# Tuning a nanobody against XRCC2

The starting design is a 113-residue nanobody that sits across a patch of helices and loops on XRCC2 from Nymphalidae butterflies.

Target sequence: MASIKCKMESGIQLLARLSKKTGIERFYPIIFESGPKLGDFIEIYGEGSTTCLLGDLICECLIPNDLNGPEASIIVFNTDGKLTLDYLINLSKIKLSKRLKNSTNKPCHDSKVINSLLNLMLKNLFILDIYNTTQFYTSIQNLEFFLTKYSNVSLCIFDTLTAFYWDEQNLQKATKMDSYVKKLLRIVQKIVKDFKITVLYSRPEYFSTSKESIENLEPCYENSESEQINYRIQIVYNEKDVNLVNVRTYNKQFQKKFHIFNDEIVWL

Starting nanobody: DVQLVESGGGLVQPGGSLRLSCAASESLSKFNLMAWYRQGPGEQRELVAVILRRGLTIYADSVKGRFTISRDNAKNMVYLLMSNLRPEDTAVYYCNRGDDDPWGQGTQVTVSS

The two are predicted to dock like this:
């Protein structure tokens, strides 16, 4: 009997495939221009903290539609503990106050309005605090169920993807960090492939590579296939000059300048 | 200079209904939010309801389920439909764009038997 070769999927995978997702295209044009698309993979890395950029990206994704934001739902795997709820709440309040200005540019400072809108943002934010390797892999193994339960999630964030790398070096043969990241990306990509979500992860600058030029950076791709990345974002801190973000996509590379003021990013 | 004129107040019995109107001198599409406030005798002014440009509404806890804010962009009007009125809803009601705008005269709502 000739068998029809088709992709087997669970009822959970079917529900995820049929679910509508809020697009986040154009939510952050200074970095992503007209993107990112649902299904894109985004890498953020640097020798310093990525927390300010990640916080800004999270809050901008959560901004309500009535204030011209995406009103997207986000899951955050918080492995390094720097993305605190208090930090995100404070940043969100600042963004809401600025967005509530009338045509006369008078800001709204009414705390009931701000807090009501903040509550709408927080309903769309899910943070998983992860403290050890066992919790990390258990959470990854359960990611399919999380995405099914929160079927409107548009963005999944790992901050960081590499938090437990050194713990694992003691238990198996030495692995380069980029190979470790590729292994985890393959696992994550397999789990999320049917959910059409954007995935963003952070990592440190690769230590074992030389300090050579960026000409040796791994490529970006237009489509997300196994281990392929659509955006690579490098954060460069400079104590004597402006800070930089280097962005690479499948067909171009560009640089943006910024300062940090009161833990907020100010683009130049 | 935007002028906002409140109307529609009056005397009503407990459990009654009343619709307040706010006429704006400029297009409502220019404003990110419109709000109703009220001030009772000897009380500070408090927020009652907010409507944002795309129609999201926010209500004070004391009026949730009883009051409805709405807007009619064609008529350049914001409304507050008040149902199941209580004596504690007695106040002067003001519409405003939020923050620091000058207050108008408002419209008196009195709920008593």
């Amino acid at each position: 009997m000739a068998s029809i070769k088709c992709k087997m999927e669970s009822g959970i995978q079917l529900l995820a495939r049929l679910s509508k997702k809020t697009g986040i295209e154009r939510f952050y044009p200074i970095i992503f221009e007209s993107g990112p698309k649902l299904g894109d993979f985004i890498e953020i890395y640097g020798e310093g903290s990525t927390t300010c950029l990640l916080g800004d990206l999270i809050c901008e994704c959560l901004i309500p539609n009535d204030l011209n934001g995406p009103e997207a739902s986000i899951i955050v795997f918080n492995t390094d503990g720097k993305l605190t709820l208090d930090y995100l709440i404070n940043l969100s309040k600042i963004k809401l106050s600025k967005r509530l200005k009338n045509s006369t540019n008078k800001p709204c400072h009414d705390s009931k309005v701000i807090n009501s809108l903040l509550n709408l943002m927080l309903k769309n934010l899910f943070i998983l605090d992860i403290y050890n390797t066992t919790q990390f892999y258990t959470s990854i193994q359960n990611l399919e169920f999380f995405l099914t339960k929160y079927s409107n999630v548009s963005l999944c964030i790992f901050d960081t993807l590499t938090a437990f790398y050194w713990d694992e070096q003691n238990l198996q043969k030495a692995t380069k960090m980029d190979s470790y990241v590729k292994k985890l990306l393959r696992i994550v990509q397999k789990i999320v492939k049917d959910f059409k979500i954007t995935v963003l992860y952070s990592r440190p600058e690769y230590f074992s590579t030389s300090k050579e030029s960026i000409e040796n950076l791994e490529p970006c791709y237009e489509n997300s296939e196994s281990e392929q990345i659509n955006y690579r974002i490098q954060i460069v801190y400079n104590e004597k000059d402006v800070n930089l973000v280097n962005v690479r996509t499948y067909n171009k590379q560009f640089q943006k300048k910024f300062h940090i003021f009161n833990d907020e990013i100010v683009w130049l | 200079d935007v002028q906002l004129v409140e109307s529609g107040g009056g005397l009503v019995q407990p459990g009654g209904s009343l619709r307040l109107s706010c006429a704006a001198s400029e297009s409502l599409s220019k404003f990110n939010l419109m709000a109703w406030y009220r001030q009772g005798p000897g009380e500070q002014r408090e927020l009652v309801a907010v409507i944002l440009r795309r129609g999201l509404t926010i209500y004070a806890d004391s009026v949730k389920g009883r009051f409805t804010i709405s807007r009619d962009n064609a008529k350049n009007m914001v409304y507050l439909l008040m149902s199941n009125l209580r004596p504690e809803d007695t106040a002067v009601y003001y519409c405003n764009r939020g923050d620091d705008d000058p207050w108008g005269q408002g419209t008196q709502v009195t709920v008593s038997s």

The binder's CDR2 loop hydrogen-bonds around target Asp66 and rests against the helix bearing Ser116, Leu117 and Leu120. CDR1 meets target Leu100 and Lys101, CDR3 reaches target Asn102, and the framework touches target Lys112. Numbering is sequential along each chain, not by antibody convention, and all substitutions are in the binder. Every structure and binding outcome here is computed rather than measured.

## Step 1

Q: Binder Leu52 lies against target Asp66 and Leu117, while Asp99 grazes target His109 and Asp110. True or false: with Leu52→Ser and Asp99→Thr, predicted binding falls below that of the starting design.

A: True, so the starting design remains the current lead. The variant cannot be placed reliably on the target. Small, polar serine may leave target Leu117 uncovered, though either substitution could be responsible.

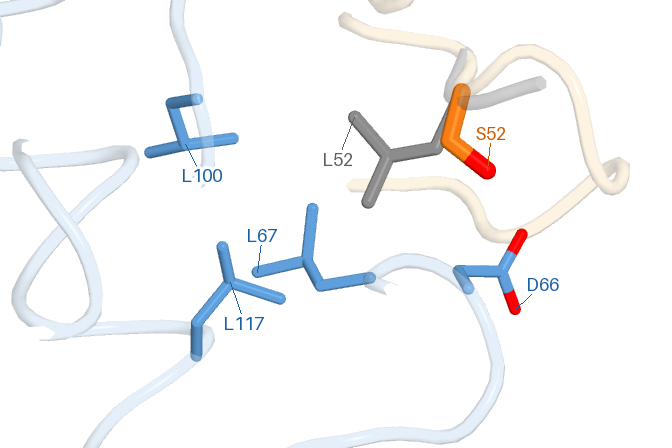
Leu52→Ser laid onto the earlier pose, with the old side chain gray, the new one orange, and target Asp66, Leu67, Leu100 and Leu117 blue. The close-ups each come from a single predicted structure, whose polar contacts are dashed; the text follows the consensus of the predictions, so the two can differ.

## Step 2

Q: Binder Leu33 touches target Leu100, and Asp99 skims target His109 and Asp110. Are Leu33→Phe and Asp99→Glu tolerated without loss of predicted affinity?

A: Yes, and predicted affinity even improves, so both are carried forward. Phe33 keeps target Leu100 and adds Cys108 and Val113. Glu99 forms a salt bridge with target Lys112, despite lying against the similarly charged Asp110. The larger ring probably fills a hydrophobic patch while the longer acid reaches a partner, but their contributions cannot be separated.

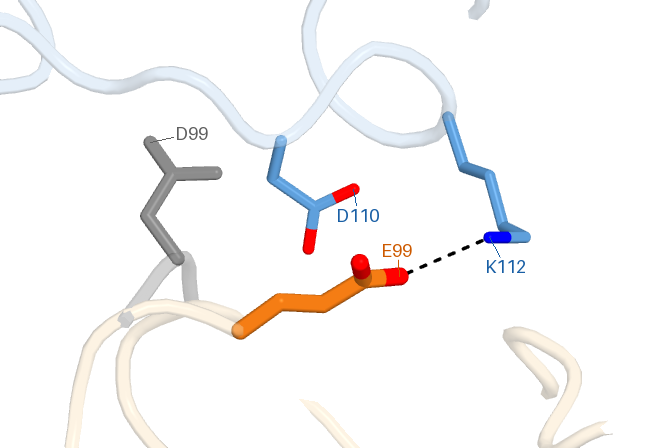
Asp99→Glu beside target Asp110 and Lys112, with the old binder laid onto the new pose.

## Step 3

Q: Binder Met34 has no lasting target contact. Arg54 hydrogen-bonds to the backbone of target Asn65 and holds target Asp66 through packing and backbone hydrogen bonding. Would Met34→Val and Arg54→His tighten or loosen the modelled grip?

A: They are predicted to tighten it, and both join the current lead. His54 keeps the Asp66 contacts but loses the bond to Asn65, and Val34 stays off the interface. These contacts do not explain the gain.

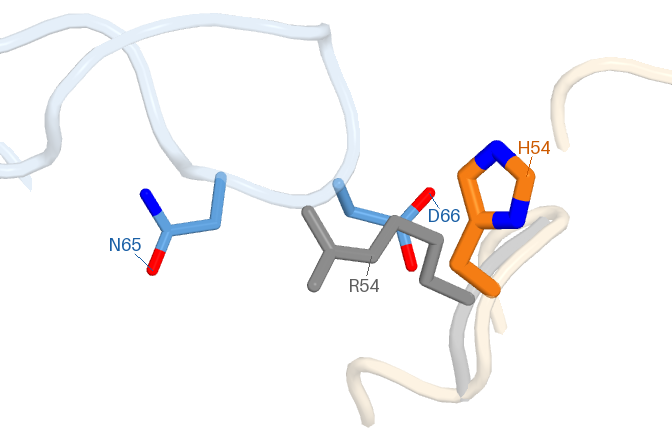
Arg54→His beside target Asn65 and Asp66.

## Step 4

Q: Binder Asn32 hydrogen-bonds to the backbone of target Arg99 and Lys101 and leans on Leu100. Could Asn32→Leu boost predicted affinity?

A: No, predicted binding drops sharply, and the current lead stands. Leu32 still touches target Leu100, but the hydrogen bonds vanish, as does the backbone bond from binder Arg53 to target Asp66. Leucine is similar in size but lacks the side-chain amide, which suggests that polar bonding matters here.

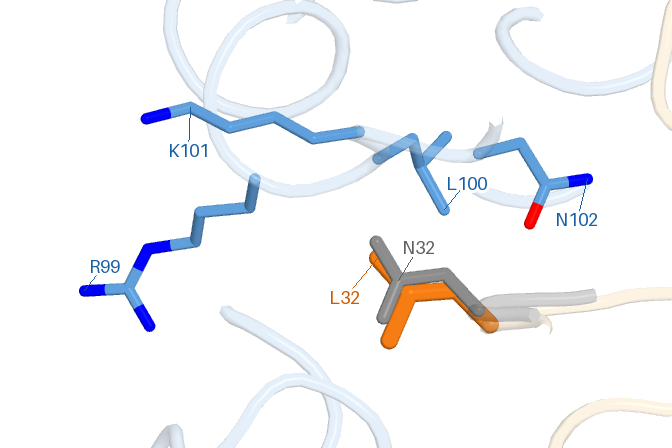
Asn32→Leu with target Arg99, Leu100, Lys101 and Asn102.

## Step 5

Q: Binder His54 rests on target Asp66 and bonds to it through the backbone, while Gly98 brushes target Asp110. Following His54→Tyr and Gly98→Asn, how does the binder compare with the current lead?

A: It is predicted to bind worse, so neither is kept. Tyr54 preserves the Asp66 contacts, and Asn98 hydrogen-bonds to target Thr104. However, binder Glu99 loses its backbone bond to target Asp110, and binder Asp100 lets go of target His109. Replacing flexible glycine may reshape CDR3, although that substitution is not tested alone.

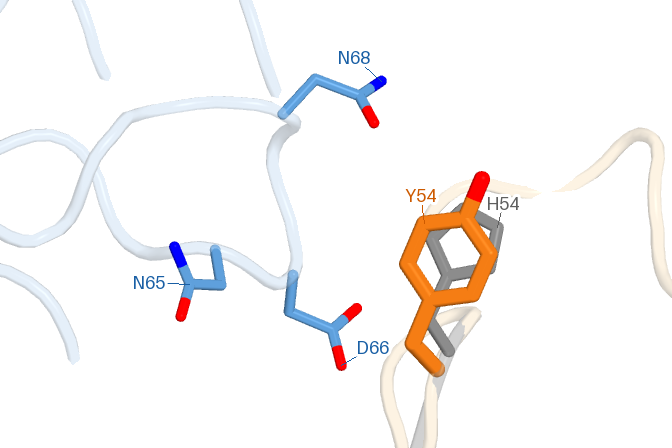
His54→Tyr near target Asn65, Asp66 and Asn68.

## Step 6

Q: Binder Lys30 just reaches target Ser103, and Ile58 lies along target Ser116, Leu117 and Leu120. True or false: with Lys30→Gln and Ile58→His, predicted binding falls short of the current lead.

A: True, by a wide margin, and the pair is dropped. Gln30 makes no lasting contact, and His58 loses target Leu117. Binder Asn32 also loses its bond to target Lys101, and binder Val50 leaves target Val113. Flat, polar histidine plausibly suits this leucine-rich helix less well than isoleucine does, though Gln30 may contribute.

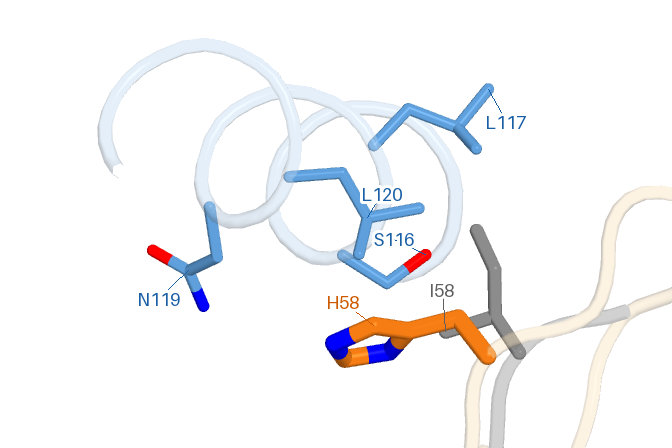
Ile58→His against target Ser116, Leu117, Asn119 and Leu120.

## Step 7

Q: Binder Asp101 makes no consistent contact with the target. Is Asp101→Phe tolerated without loss of predicted affinity?

A: Yes, computed affinity actually rises, and this variant becomes the current lead. Phe101 settles against target Asn102. As the only substitution, it earns the credit, probably because its ring adds packing surface, though removing a charge may also help.

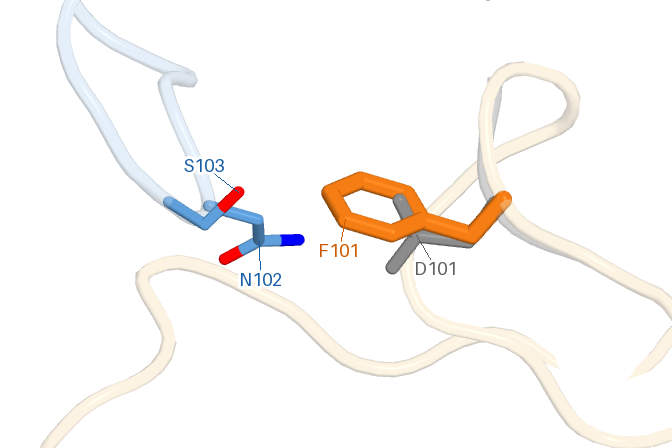
Asp101→Phe beside target Asn102 and Ser103.

## Step 8

Q: Binder Asn32 now touches target Leu100 and hydrogen-bonds with Lys101 and Asn102. Binder Asp100 rests on target His109 and bonds to its backbone. Would Asn32→Leu and Asp100→Asn tighten or loosen the modelled grip?

A: They are predicted to loosen it greatly, and both are discarded. No dependable binding arrangement emerges. Leu32 already does harm alone in step 4, making it the likely cause and leaving the effect of Asn100 unknown.

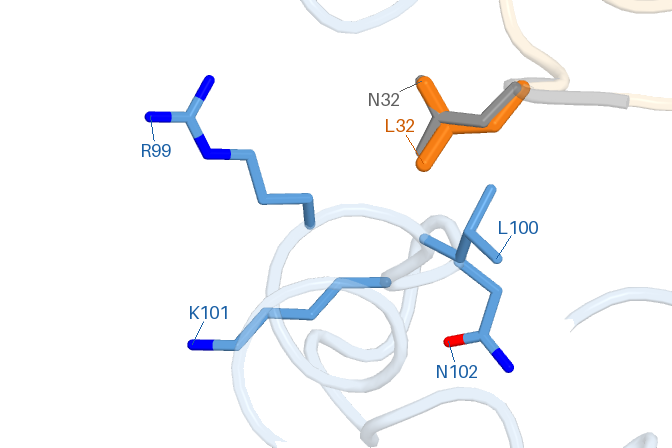
Asn32→Leu alongside target residues Arg99 through Asn102.

## Step 9

Q: Binder Asn32 engages target Leu100, Lys101 and Asn102, and binder Phe101 also meets that Asn102. Could Asn32→Met and Phe101→Ile boost predicted binding?

A: No, they are expected to reduce it, so the current lead holds. Met32 retains only target Leu100, and Ile101 finds no stable contact. Binder Phe33 loses target Asn102 and binder Glu99 loses its backbone bond to target Asp110, although Ile58 gains target Leu120. Losing the amide, the ring or both probably weakens the hold around target Asn102.

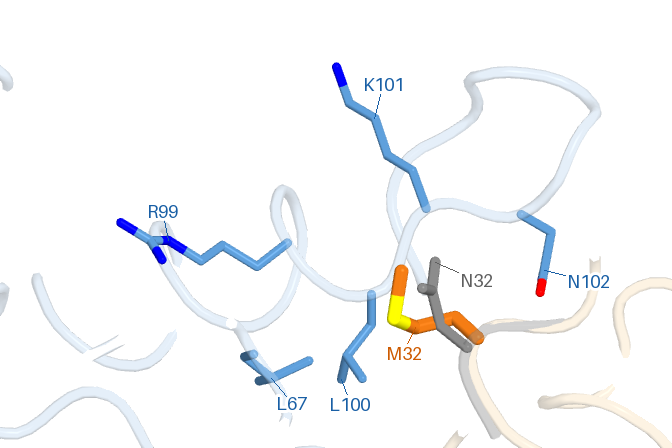
Asn32→Met with target Leu67 and Arg99 through Asn102.

## Step 10

Q: Binder Phe31 grazes target Asn102. Leu56 lies against target Asp66 and Leu120, with its backbone bonded to Asp66. Following Phe31→Tyr and Leu56→Ile, how does binding compare with the current lead?

A: It is predicted to be far worse, and neither is kept. The variant's placement is too uncertain for contacts to explain why. Isoleucine branches nearer the backbone and might distort the CDR2 turn, but the new tyrosine hydroxyl cannot be ruled out.

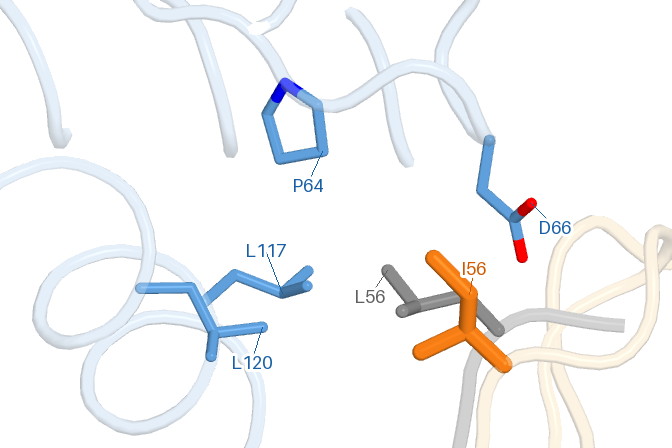
Leu56→Ile among target Pro64, Asp66, Leu117 and Leu120.

## Step 11

Q: Binder Phe33 covers target Leu100, Cys108 and Val113. Both it and binder Arg97 press against target Asn102 and bond to it through their backbones. True or false: with Phe33→Tyr and Arg97→Gly, the binder is no longer expected to bind as well as the current lead.

A: True, predicted binding is much weaker, and the pair is set aside. Tyr33 loses target Asn102 while keeping its other partners, and Gly97 retains only the backbone bond. Binder Asn32 slips off target Leu100, and Glu99 loses its backbone bond to target Asp110. A hydroxyl in a hydrophobic patch or a floppier CDR3 could each account for this.

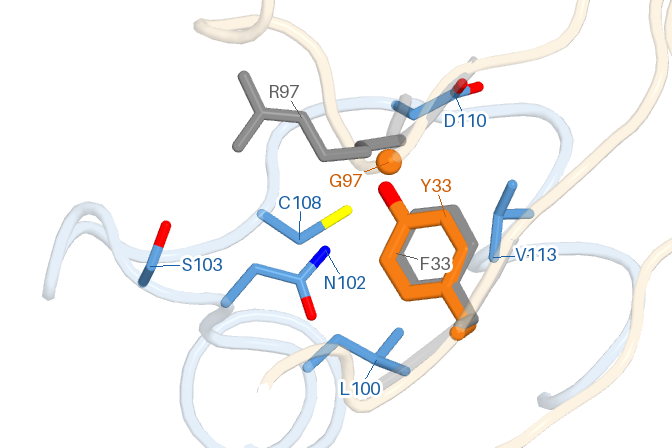
Phe33→Tyr and Arg97→Gly with target Leu100, Asn102, Cys108, Asp110 and Val113.

## Step 12

Q: Binder Phe31 lightly contacts target Asn102, and the Gly55 backbone bonds to target Asp66. Are Phe31→Ser and Gly55→His tolerated without loss of predicted affinity?

A: Yes, predicted affinity is about unchanged, and the current lead stays. Ser31 still skims target Asn102, His55 keeps the backbone bond, and binder Ile58 gains target Leu120. The tolerance probably reflects how little either side chain contributes to the interface.

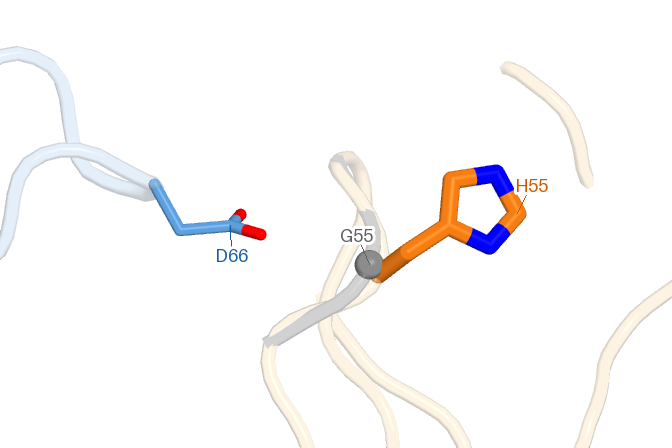
Gly55→His beside target Asp66.

## Step 13

Q: Binder Asn32 bonds to the backbone of target Lys101 and also contacts Leu100 and Asn102, while Val50 touches target Val113. Would Asn32→Asp and Val50→Tyr tighten or loosen the modelled grip?

A: The modelled grip loosens severely, so neither is adopted. No trustworthy docked structure results. Aspartate cannot donate a side-chain hydrogen bond as asparagine can, and tyrosine may crowd target Val113, so either could be at fault.

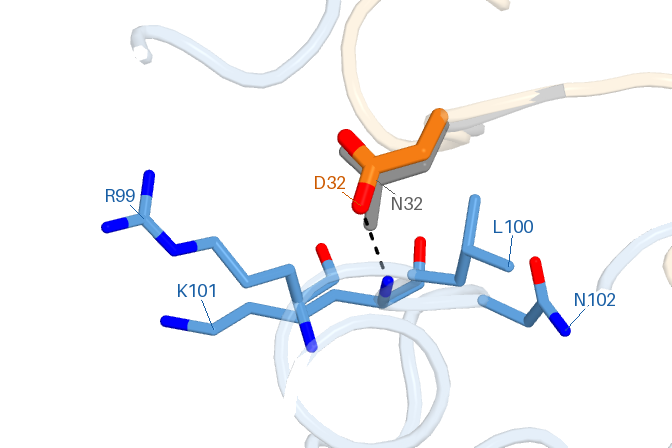
Asn32→Asp near target Arg99, Leu100, Lys101 and Asn102.

## Step 14

Q: Binder Phe33 spans target Leu100, Asn102, Cys108 and Val113, and Ala35 just brushes target Val113. Could Phe33→Val and Ala35→Ile boost predicted affinity?

A: No, predicted binding falls steeply, and the current lead is retained. The variant's position on the target is unresolved. Valine may underfill the space the ring occupies, while isoleucine may be too bulky at position 35.

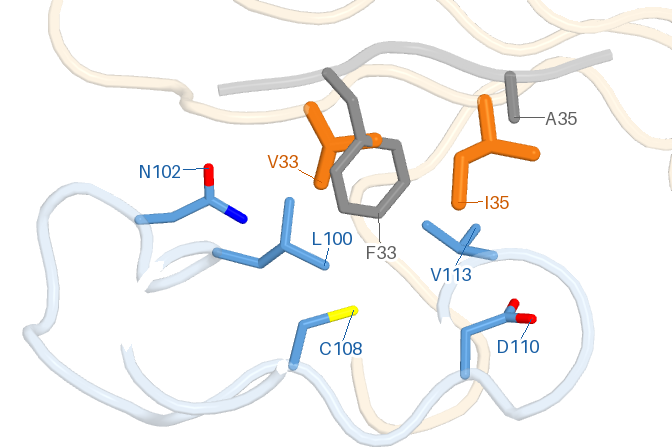
Phe33→Val and Ala35→Ile with target Leu100, Asn102, Cys108, Asp110 and Val113.

## The resulting design

The best design comes from step 7 and carries Leu33→Phe, Met34→Val, Arg54→His, Asp99→Glu and Asp101→Phe. It is predicted to bind far better than the start, with a confidently modelled interface.

Final nanobody: DVQLVESGGGLVQPGGSLRLSCAASESLSKFNFVAWYRQGPGEQRELVAVILRHGLTIYADSVKGRFTISRDNAKNMVYLLMSNLRPEDTAVYYCNRGEDFPWGQGTQVTVSS

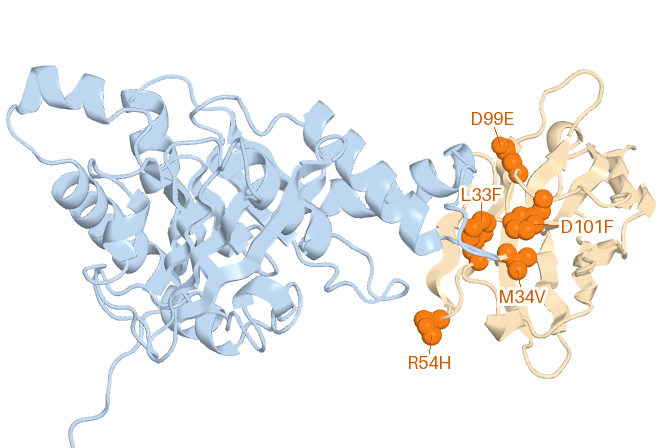
The whole final complex, with the target pale blue, the binder pale orange, and side chains that differ from the start as orange spheres.

## What this target wants

In binder CDR1, the predictions favor asparagine at 32, whose amide bonds to the backbone of target Lys101. Every variant with leucine, methionine or aspartate there fares worse. At 33 they favor phenylalanine, spread across target Leu100, Cys108 and Val113.

In CDR2, they favor a backbone at 53 to 56 that bonds to target Asp66, with aliphatic Val50, Leu52, Leu56 and Ile58 covering the target's hydrophobic helix face. In CDR3, they favor Arg97 and aromatic Phe101 against target Asn102, Asp100 at target His109, and an acid at 99 long enough to reach target Lys112.

Above all, the predictions argue against replacing binder Asn32. More tentatively, since these substitutions come in pairs, they disfavor polar residues at 52 and 58, added bulk at 35 and 50, isoleucine at 56, tyrosine or valine at 33, and replacing Arg97 or Gly98. Binder positions 31 and 55 appear more forgiving, at least of serine and histidine respectively.